The target is a bacterial polymerase beta nucleotidyltransferase domain-containing protein.

Target sequence: MAIEERIRRQIMEIMRKNPEVLRVTLFGSRARGDESARSDIDLAVKAPALSQRKWLELVMSLEQMDTLLPIDVVRWEEAPTDLKSKITQEGKVLYERS

Starting minibinder sequence: SRERLRRIADEEVDRLRAQAPGASAESFLLLARDFRKEFVRRSPATPESNELIEFLREAKLRRFEALLQ

Predicted starting complex, target first:
């Protein structure tokens, strides 16, 4: 379990309120399985149509979840190609619109 | 005490806000995120550290909302 189910549910609720969010992928140590108990939660969010204001509000909502763990959020559309490749190879999709 | 920890958190967030160029909500959010990551990484998992993290989170939200207005 890379992420506690309670945290995963909060991520899902936040993301579902923003229909422009197309996919959320966990990456980094928690996706690789080499995390510590206090490791960051690293999320890549694909949302090409989300406005900048809504993006900042989304990031702050994630940081205010009921957890003390740091939340590190990358906007997929802004990620360098090497990072996108790493996320595709090691990432675990937490949410995807059908 | 809780009052001391809250004051420390408020002062820290005010310092981060002063470092954020152009009073931008985005630049503040990035600086506050990097600070929180380093603080959690360096700090022991104690009740005092956890409470300070909670106060930092509260102070960060207040500044972010003010910057959006």
């Amino acid at each position: 379990m890379a992420i506690e189910e309670r945290i995963r549910r909060q991520i899902m609720e936040i993301m579902r309120k923003n229909p422009e969010v197309l996919r959320v992928t966990l990456f980094g140590s928690r996706a690789r399985g080499d995390e510590s108990a206090r490791s960051d939660i690293d999320l890549a969010v694909k949302a090409p149509a989300l406005s900048q204001r809504k993006w900042l509000e989304l990031v702050m909502s994630l940081e205010q979840m009921d957890t003390l763990l740091p939340i590190d959020v990358v906007r997929w559309e802004e990620a360098p190609t090497d990072l996108k490749s790493k996320i595709t190879q090691e990432g675990k999709v937490l949410y995807e619109r059908s | 005490s809780r009052e001391r920890l809250r004051r420390i958190a408020d002062e820290e967030v005010d310092r981060l806000r002063a470092q954020a160029p152009g009073a931008s909500a985005e630049s503040f959010l990035l600086l506050a995120r990097d600070f929180r990551k380093e603080f959690v990484r360096r700090s022991p998992a104690t009740p005092e550290s956890n409470e300070l993290i909670e106060f930092l989170r509260e102070a960060k939200l207040r500044r972010f909302e003010a910057l959006l207005q």

All structures and binding outcomes described here are computed, not measured.

The first mutant combines V40T in binder helix 2 with R57K in helix 3, and the bottom line is greatly improved predicted binding. The starting design cannot be placed reliably on the target. Now Thr40 makes a backbone hydrogen bond with target Arg38 and rests against target Pro70, while Lys57 engages target Gln64 and hydrogen-bonds to the backbone of Met65 and Thr67. Anchoring both helices may explain the gain, though neither change is tested alone. This mutant becomes the working design.

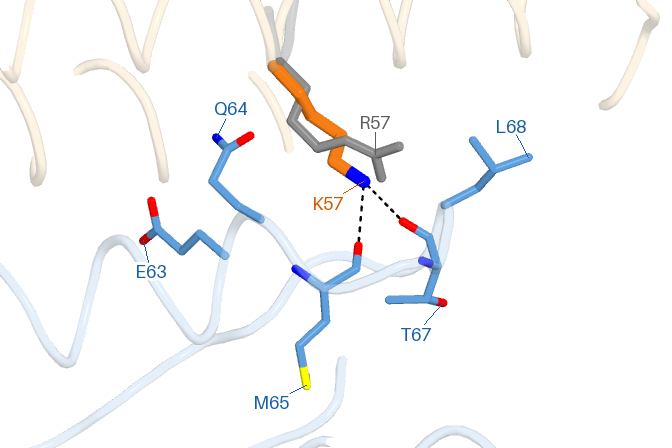
R57K is shown with the old side chain in gray, the new one in orange, and target Glu63, Gln64, Met65, Thr67 and Leu68 in blue. These views use one predicted model apiece and draw its polar contacts as dashes; a bond that most other predictions lack is treated as absent in the text.

According to the prediction, the L68A mutant binds far worse than the working design. Binder Leu68, near the end of helix 3, lies against target Glu57 and makes a backbone hydrogen bond with target Arg53. Alanine keeps no stable contact, and binder Phe64 also loses its contact with Glu57. The larger side chain probably helps seat this end of the helix.

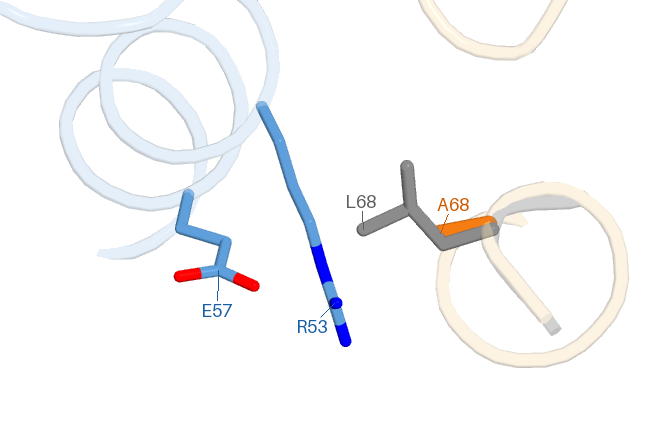
L68A is shown with target Arg53 and Glu57.

Here F64L, in helix 3, is examined. Predicted binding is sharply diminished by it. Phe64 spans Leu56, Glu57 and Met60 on the target helix, whereas leucine reaches only Met60. Binder Glu26 and Leu29 also lose their packing against Leu56. Despite new contacts elsewhere, the broad ring appears necessary to cover this largely nonpolar patch.

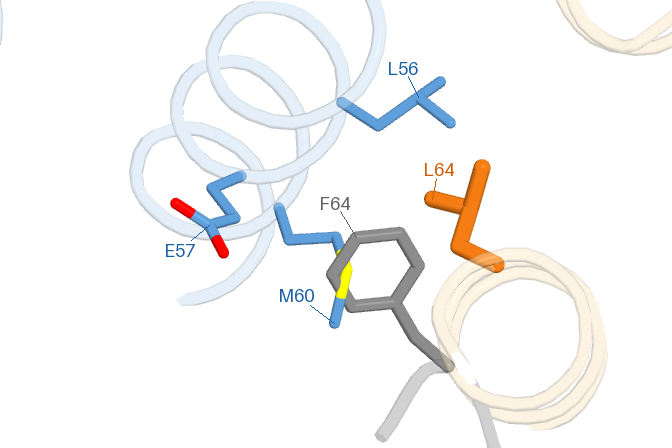
F64L is shown with target Leu56, Glu57 and Met60.

For the mutant with R36I in helix 2 and N50D in helix 3, binding is expected to deteriorate greatly. Arg36 hydrogen-bonds to the target backbone at Glu63, Thr67, Leu68 and Leu69. An isoleucine side chain cannot donate such bonds, and Ile36 makes no lasting contact. Asp50 touches target Leu68 as Asn50 does, so position 36 is the likelier cause, although the added negative charge may contribute.

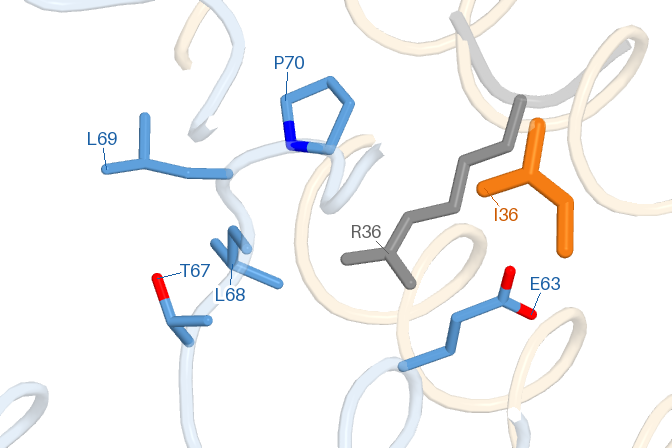
R36I is shown with target Glu63 and Thr67 through Pro70.

The bottom line on R36W with K57H is much poorer predicted binding. The mutant has no reliable placement, so its contacts cannot be read. Both changes replace long, positively charged donors to the target backbone with rings, which plausibly fit the target loop poorly.

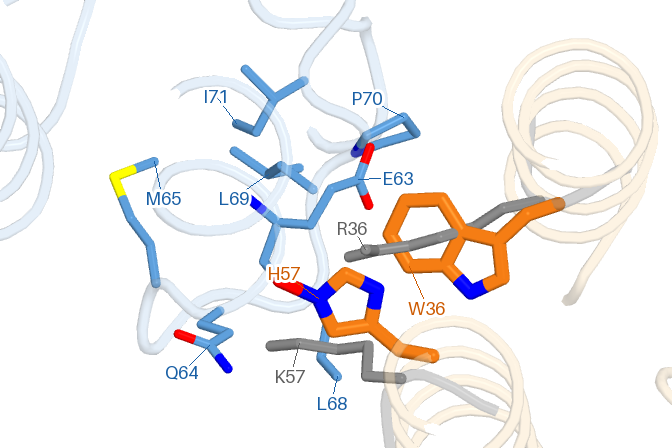
R36W and K57H are shown with target Glu63 through Met65 and Leu68 through Ile71.

The prediction has the mutant with I53V and F64W, both in helix 3, binding far worse than the working design. Val53 still touches target Leu68, and Trp64 meets the same target residues as Phe64. Binder Arg33 loses its salt bridge to target Asp72, while binder Arg36 gains one to target Glu63. These modest differences do not clearly explain so large a loss.

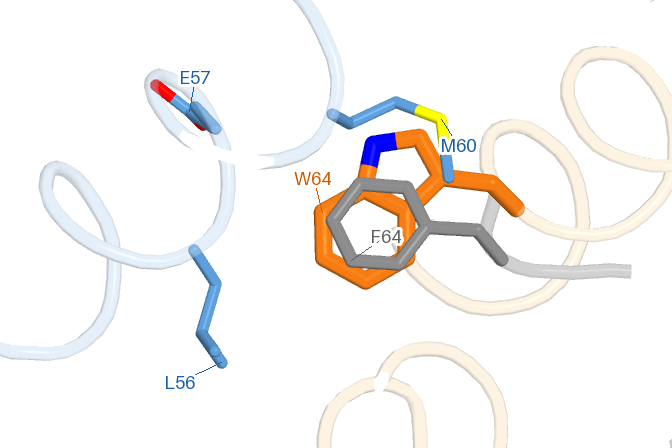
F64W is shown with target Leu56, Glu57 and Met60.

When K60Q in helix 3 is examined, computed binding is enhanced. Gln60 keeps the packing against target Met60 and replaces the salt bridge to target Glu63 with a hydrogen bond. A neutral amide may be easier to bury beside methionine than a charged amine. The gain comes even though binder Arg36 loses its bonds to the backbone of target Leu68 and Leu69. K60Q joins the working design.

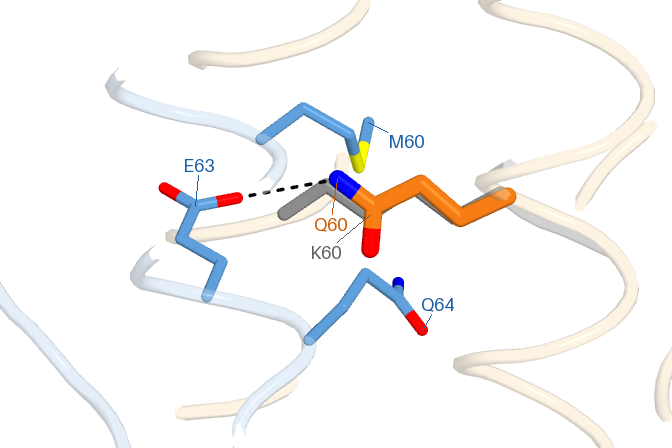
K60Q is shown with target Met60, Glu63 and Gln64.

For R36K with F64Y, modelled binding deteriorates severely. Arg36 by now only grazes target Glu63 and Pro70, and Lys36 forms a salt bridge with Glu63. Tyr64 retains target Leu56 and Met60 but trades packing against Glu57 for a hydrogen bond to its backbone. Binder Leu68 loses its hold on target Arg53 and Glu57. The added hydroxyl may unseat the helix end, but its effect cannot be separated from that of R36K.

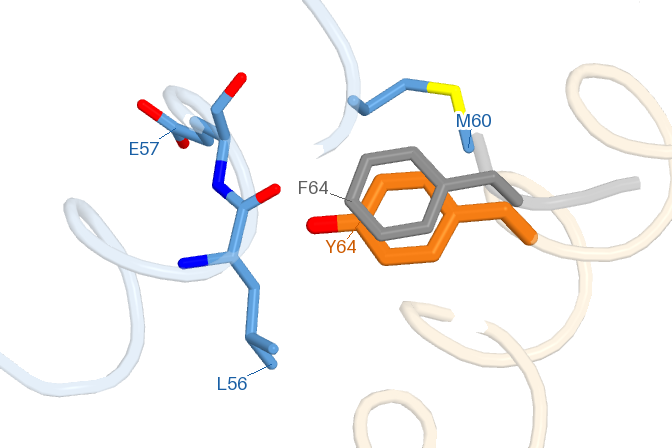
F64Y is shown with target Leu56, Glu57 and Met60.

The net result of R17L in helix 1 and A32Y in helix 2 is improved predicted binding. Neither original residue contacts the target steadily, nor does Leu17, and Tyr32 only brushes target Glu63. Elsewhere, binder Arg36 regains its bond to the backbone of target Leu68, binder Thr40 packs against target Arg38, and binder Gln60 bonds to target Gln64, while binder Lys37 leaves target Pro70. The benefit seems indirect and cannot be assigned to either change. Both are carried forward.

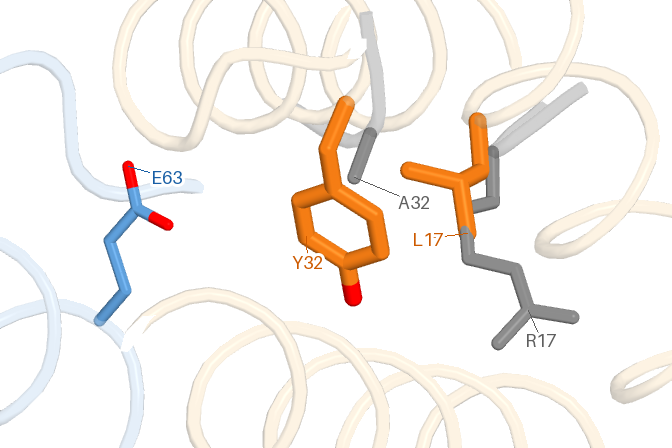
A32Y and R17L are shown with target Glu63.

According to the prediction, the F64D mutant binds much more weakly than the working design. Of the ring's target partners, Asp64 keeps only Met60, and it brings a negative charge close to target Glu63. Lost nonpolar coverage and charge repulsion probably both contribute.

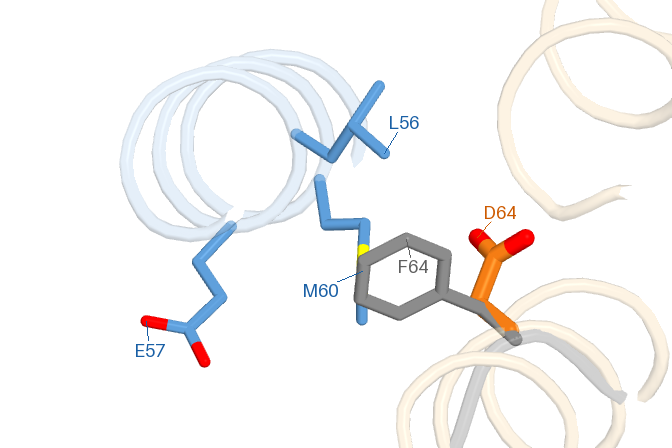
F64D is shown with target Leu56, Glu57 and Met60.

Here I53W and E54I, neighbours in helix 3, are examined together. Predicted binding is greatly diminished. Trp53 still meets target Leu68, but Ile54 loses the contact that Glu54 makes with that residue. Binder Leu29, Arg33 and Arg36 also lose interactions with target Met60, Asp72 and Leu68, respectively. Removing the charge of Glu54 from beside target Asp66 might seem helpful, but any benefit is apparently outweighed by the wider disturbance.

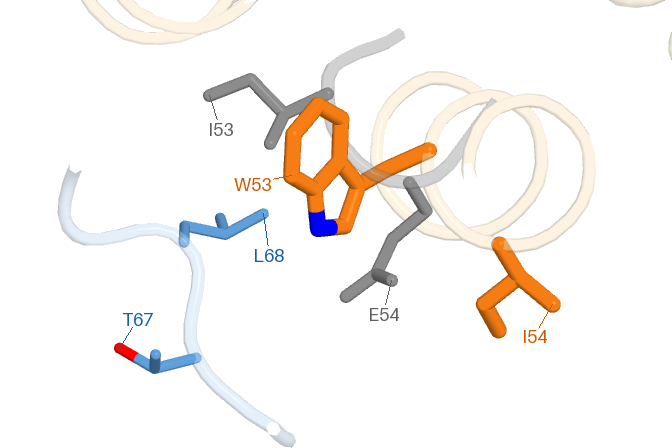
I53W and E54I are shown with target Thr67 and Leu68.

For the mutant carrying K57Y and Q60S, binding is expected to fall steeply. No dependable bound arrangement emerges. In the working design, Lys57 and Gln60 hydrogen-bond to the region where the target helix runs into a loop. A bulky tyrosine and a short serine probably cannot reproduce that network, though either could dominate the loss.

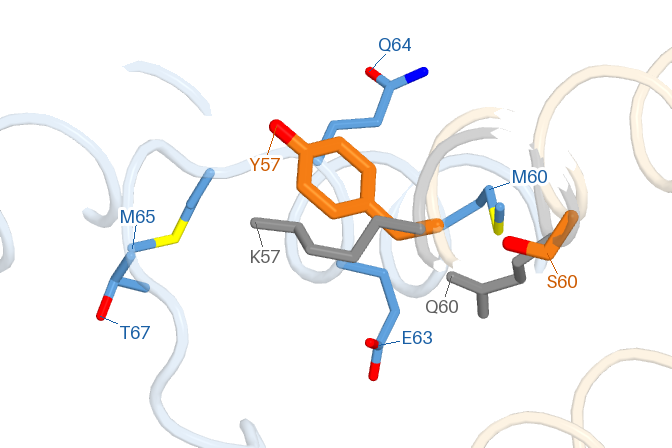
K57Y and Q60S are shown with target Met60, Glu63, Gln64, Met65 and Thr67.

The bottom line on Y32F with K37Q, both in helix 2, is that predicted binding is essentially unaffected. Phe32 skims target Glu63 as tyrosine does. Gln37 gives up the salt bridges of Lys37 to target Asp40 and Asp72, but stays against Asp40 and hydrogen-bonds to it. The hydroxyl and the charge thus seem dispensable, unless their effects cancel. Neither change is kept.

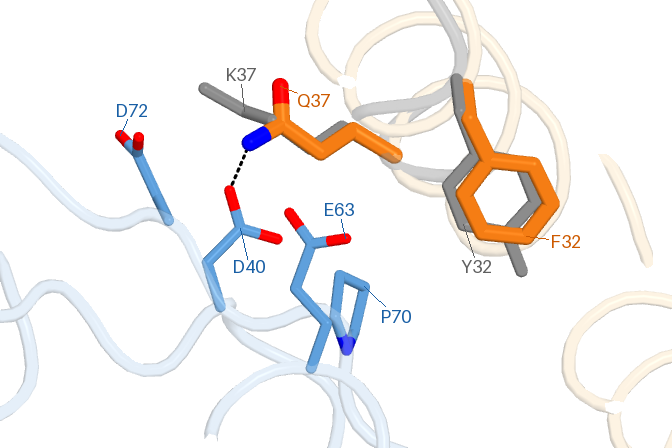
K37Q and Y32F are shown with target Asp40, Glu63, Pro70 and Asp72.

By the prediction, the A45D mutant binds about as well as the working design. In the loop between binder helices 2 and 3, alanine and aspartate both lie against target Arg38. The new carboxylate forms no salt bridge with it, and binder Thr40 loses its packing there. Ala45 is retained.

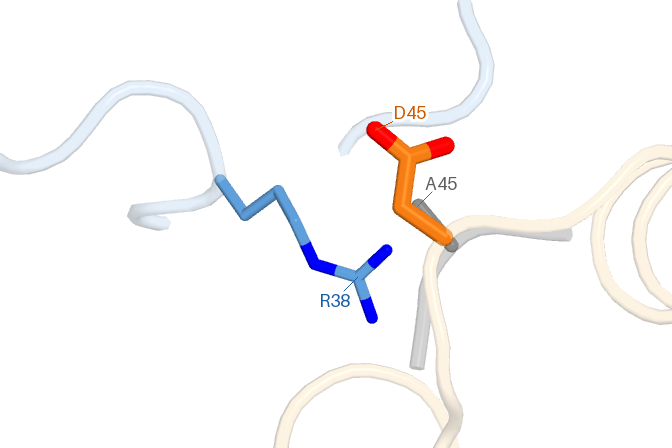
A45D is shown with target Arg38.

When T40L and Q60Y are examined together, computed binding is strongly diminished. Leu40 keeps target Pro70 but loses the backbone hydrogen bond and packing with target Arg38. Tyr60 leans on target Glu63, giving up the glutamine's hydrogen bonds and its contact with target Met60. Binder Leu29 also separates from target Leu56 and Met60. Added bulk at either site may shift the binder off the nonpolar patch.

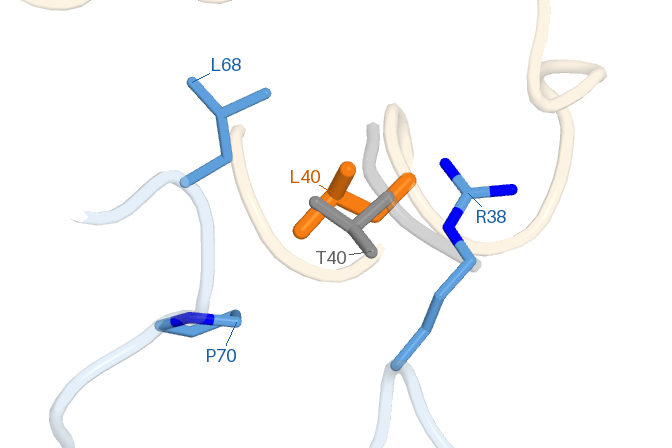
T40L is shown with target Arg38, Leu68 and Pro70.

For the S43T mutant, predicted binding persists nearly unchanged. Either residue at this binder loop position makes a backbone hydrogen bond with target Arg38, which presumably leaves the extra methyl group little to affect. The change is not adopted.

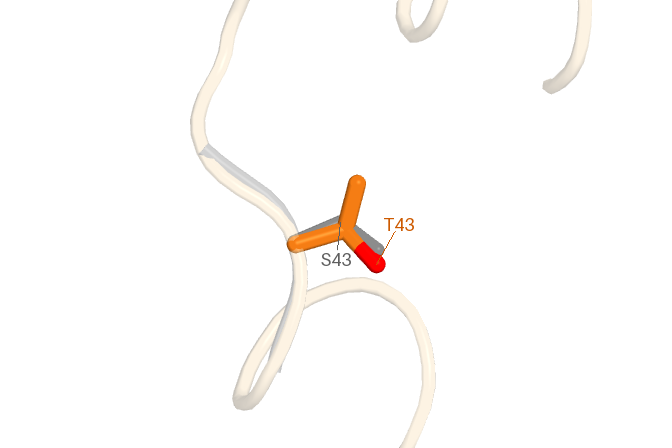
S43T is shown, with no target residue near enough to be drawn.

The best design carries R17L, A32Y, V40T, R57K and K60Q. It has a confidently modelled interface and is predicted to bind far better than the starting design.

Final sequence: SRERLRRIADEEVDRLLAQAPGASAESFLLLYRDFRKEFTRRSPATPESNELIEFLKEAQLRRFEALLQ

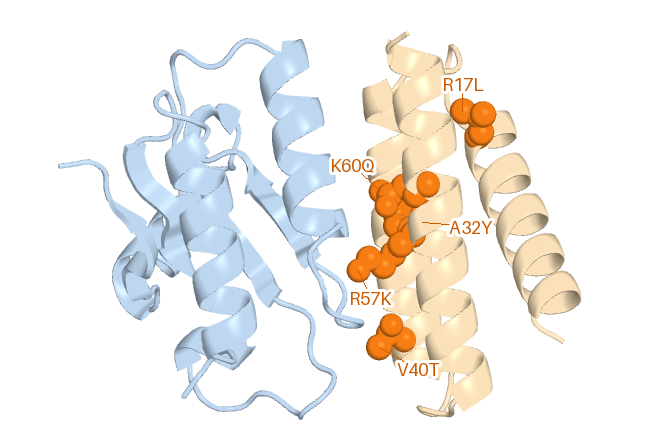
The final complex is shown with the target in pale blue, the binder in pale orange, and side chains that differ from the start as orange spheres.

The predictions favor a binder whose helices 2 and 3 cover the nonpolar face of the target helix and hydrogen-bond to the nearby loops. Single changes give the clearest preferences: phenylalanine at binder position 64 over target Leu56 and Met60, leucine at 68 against target Glu57, and glutamine rather than lysine at 60 beside target Met60 and Glu63. Binder Leu29 and Leu61 complete this patch but are untested.

Paired changes support a small threonine at binder position 40 near target Arg38 and Pro70, together with a flexible lysine at 57 that donates hydrogen bonds to the target backbone. More tentatively, they favor keeping binder Arg36, Ile53 and Glu54 around target Leu68, and pairing binder Leu17 with an aromatic residue at 32. Binder positions 37, 43 and 45 tolerate the polar replacements tried.

The predictions disfavor a smaller or acidic side chain at 64 and truncation at 68. Larger rings at 64, and rings introduced at 36, 53, 57 or 60, also fare poorly, although each is seen only alongside another change.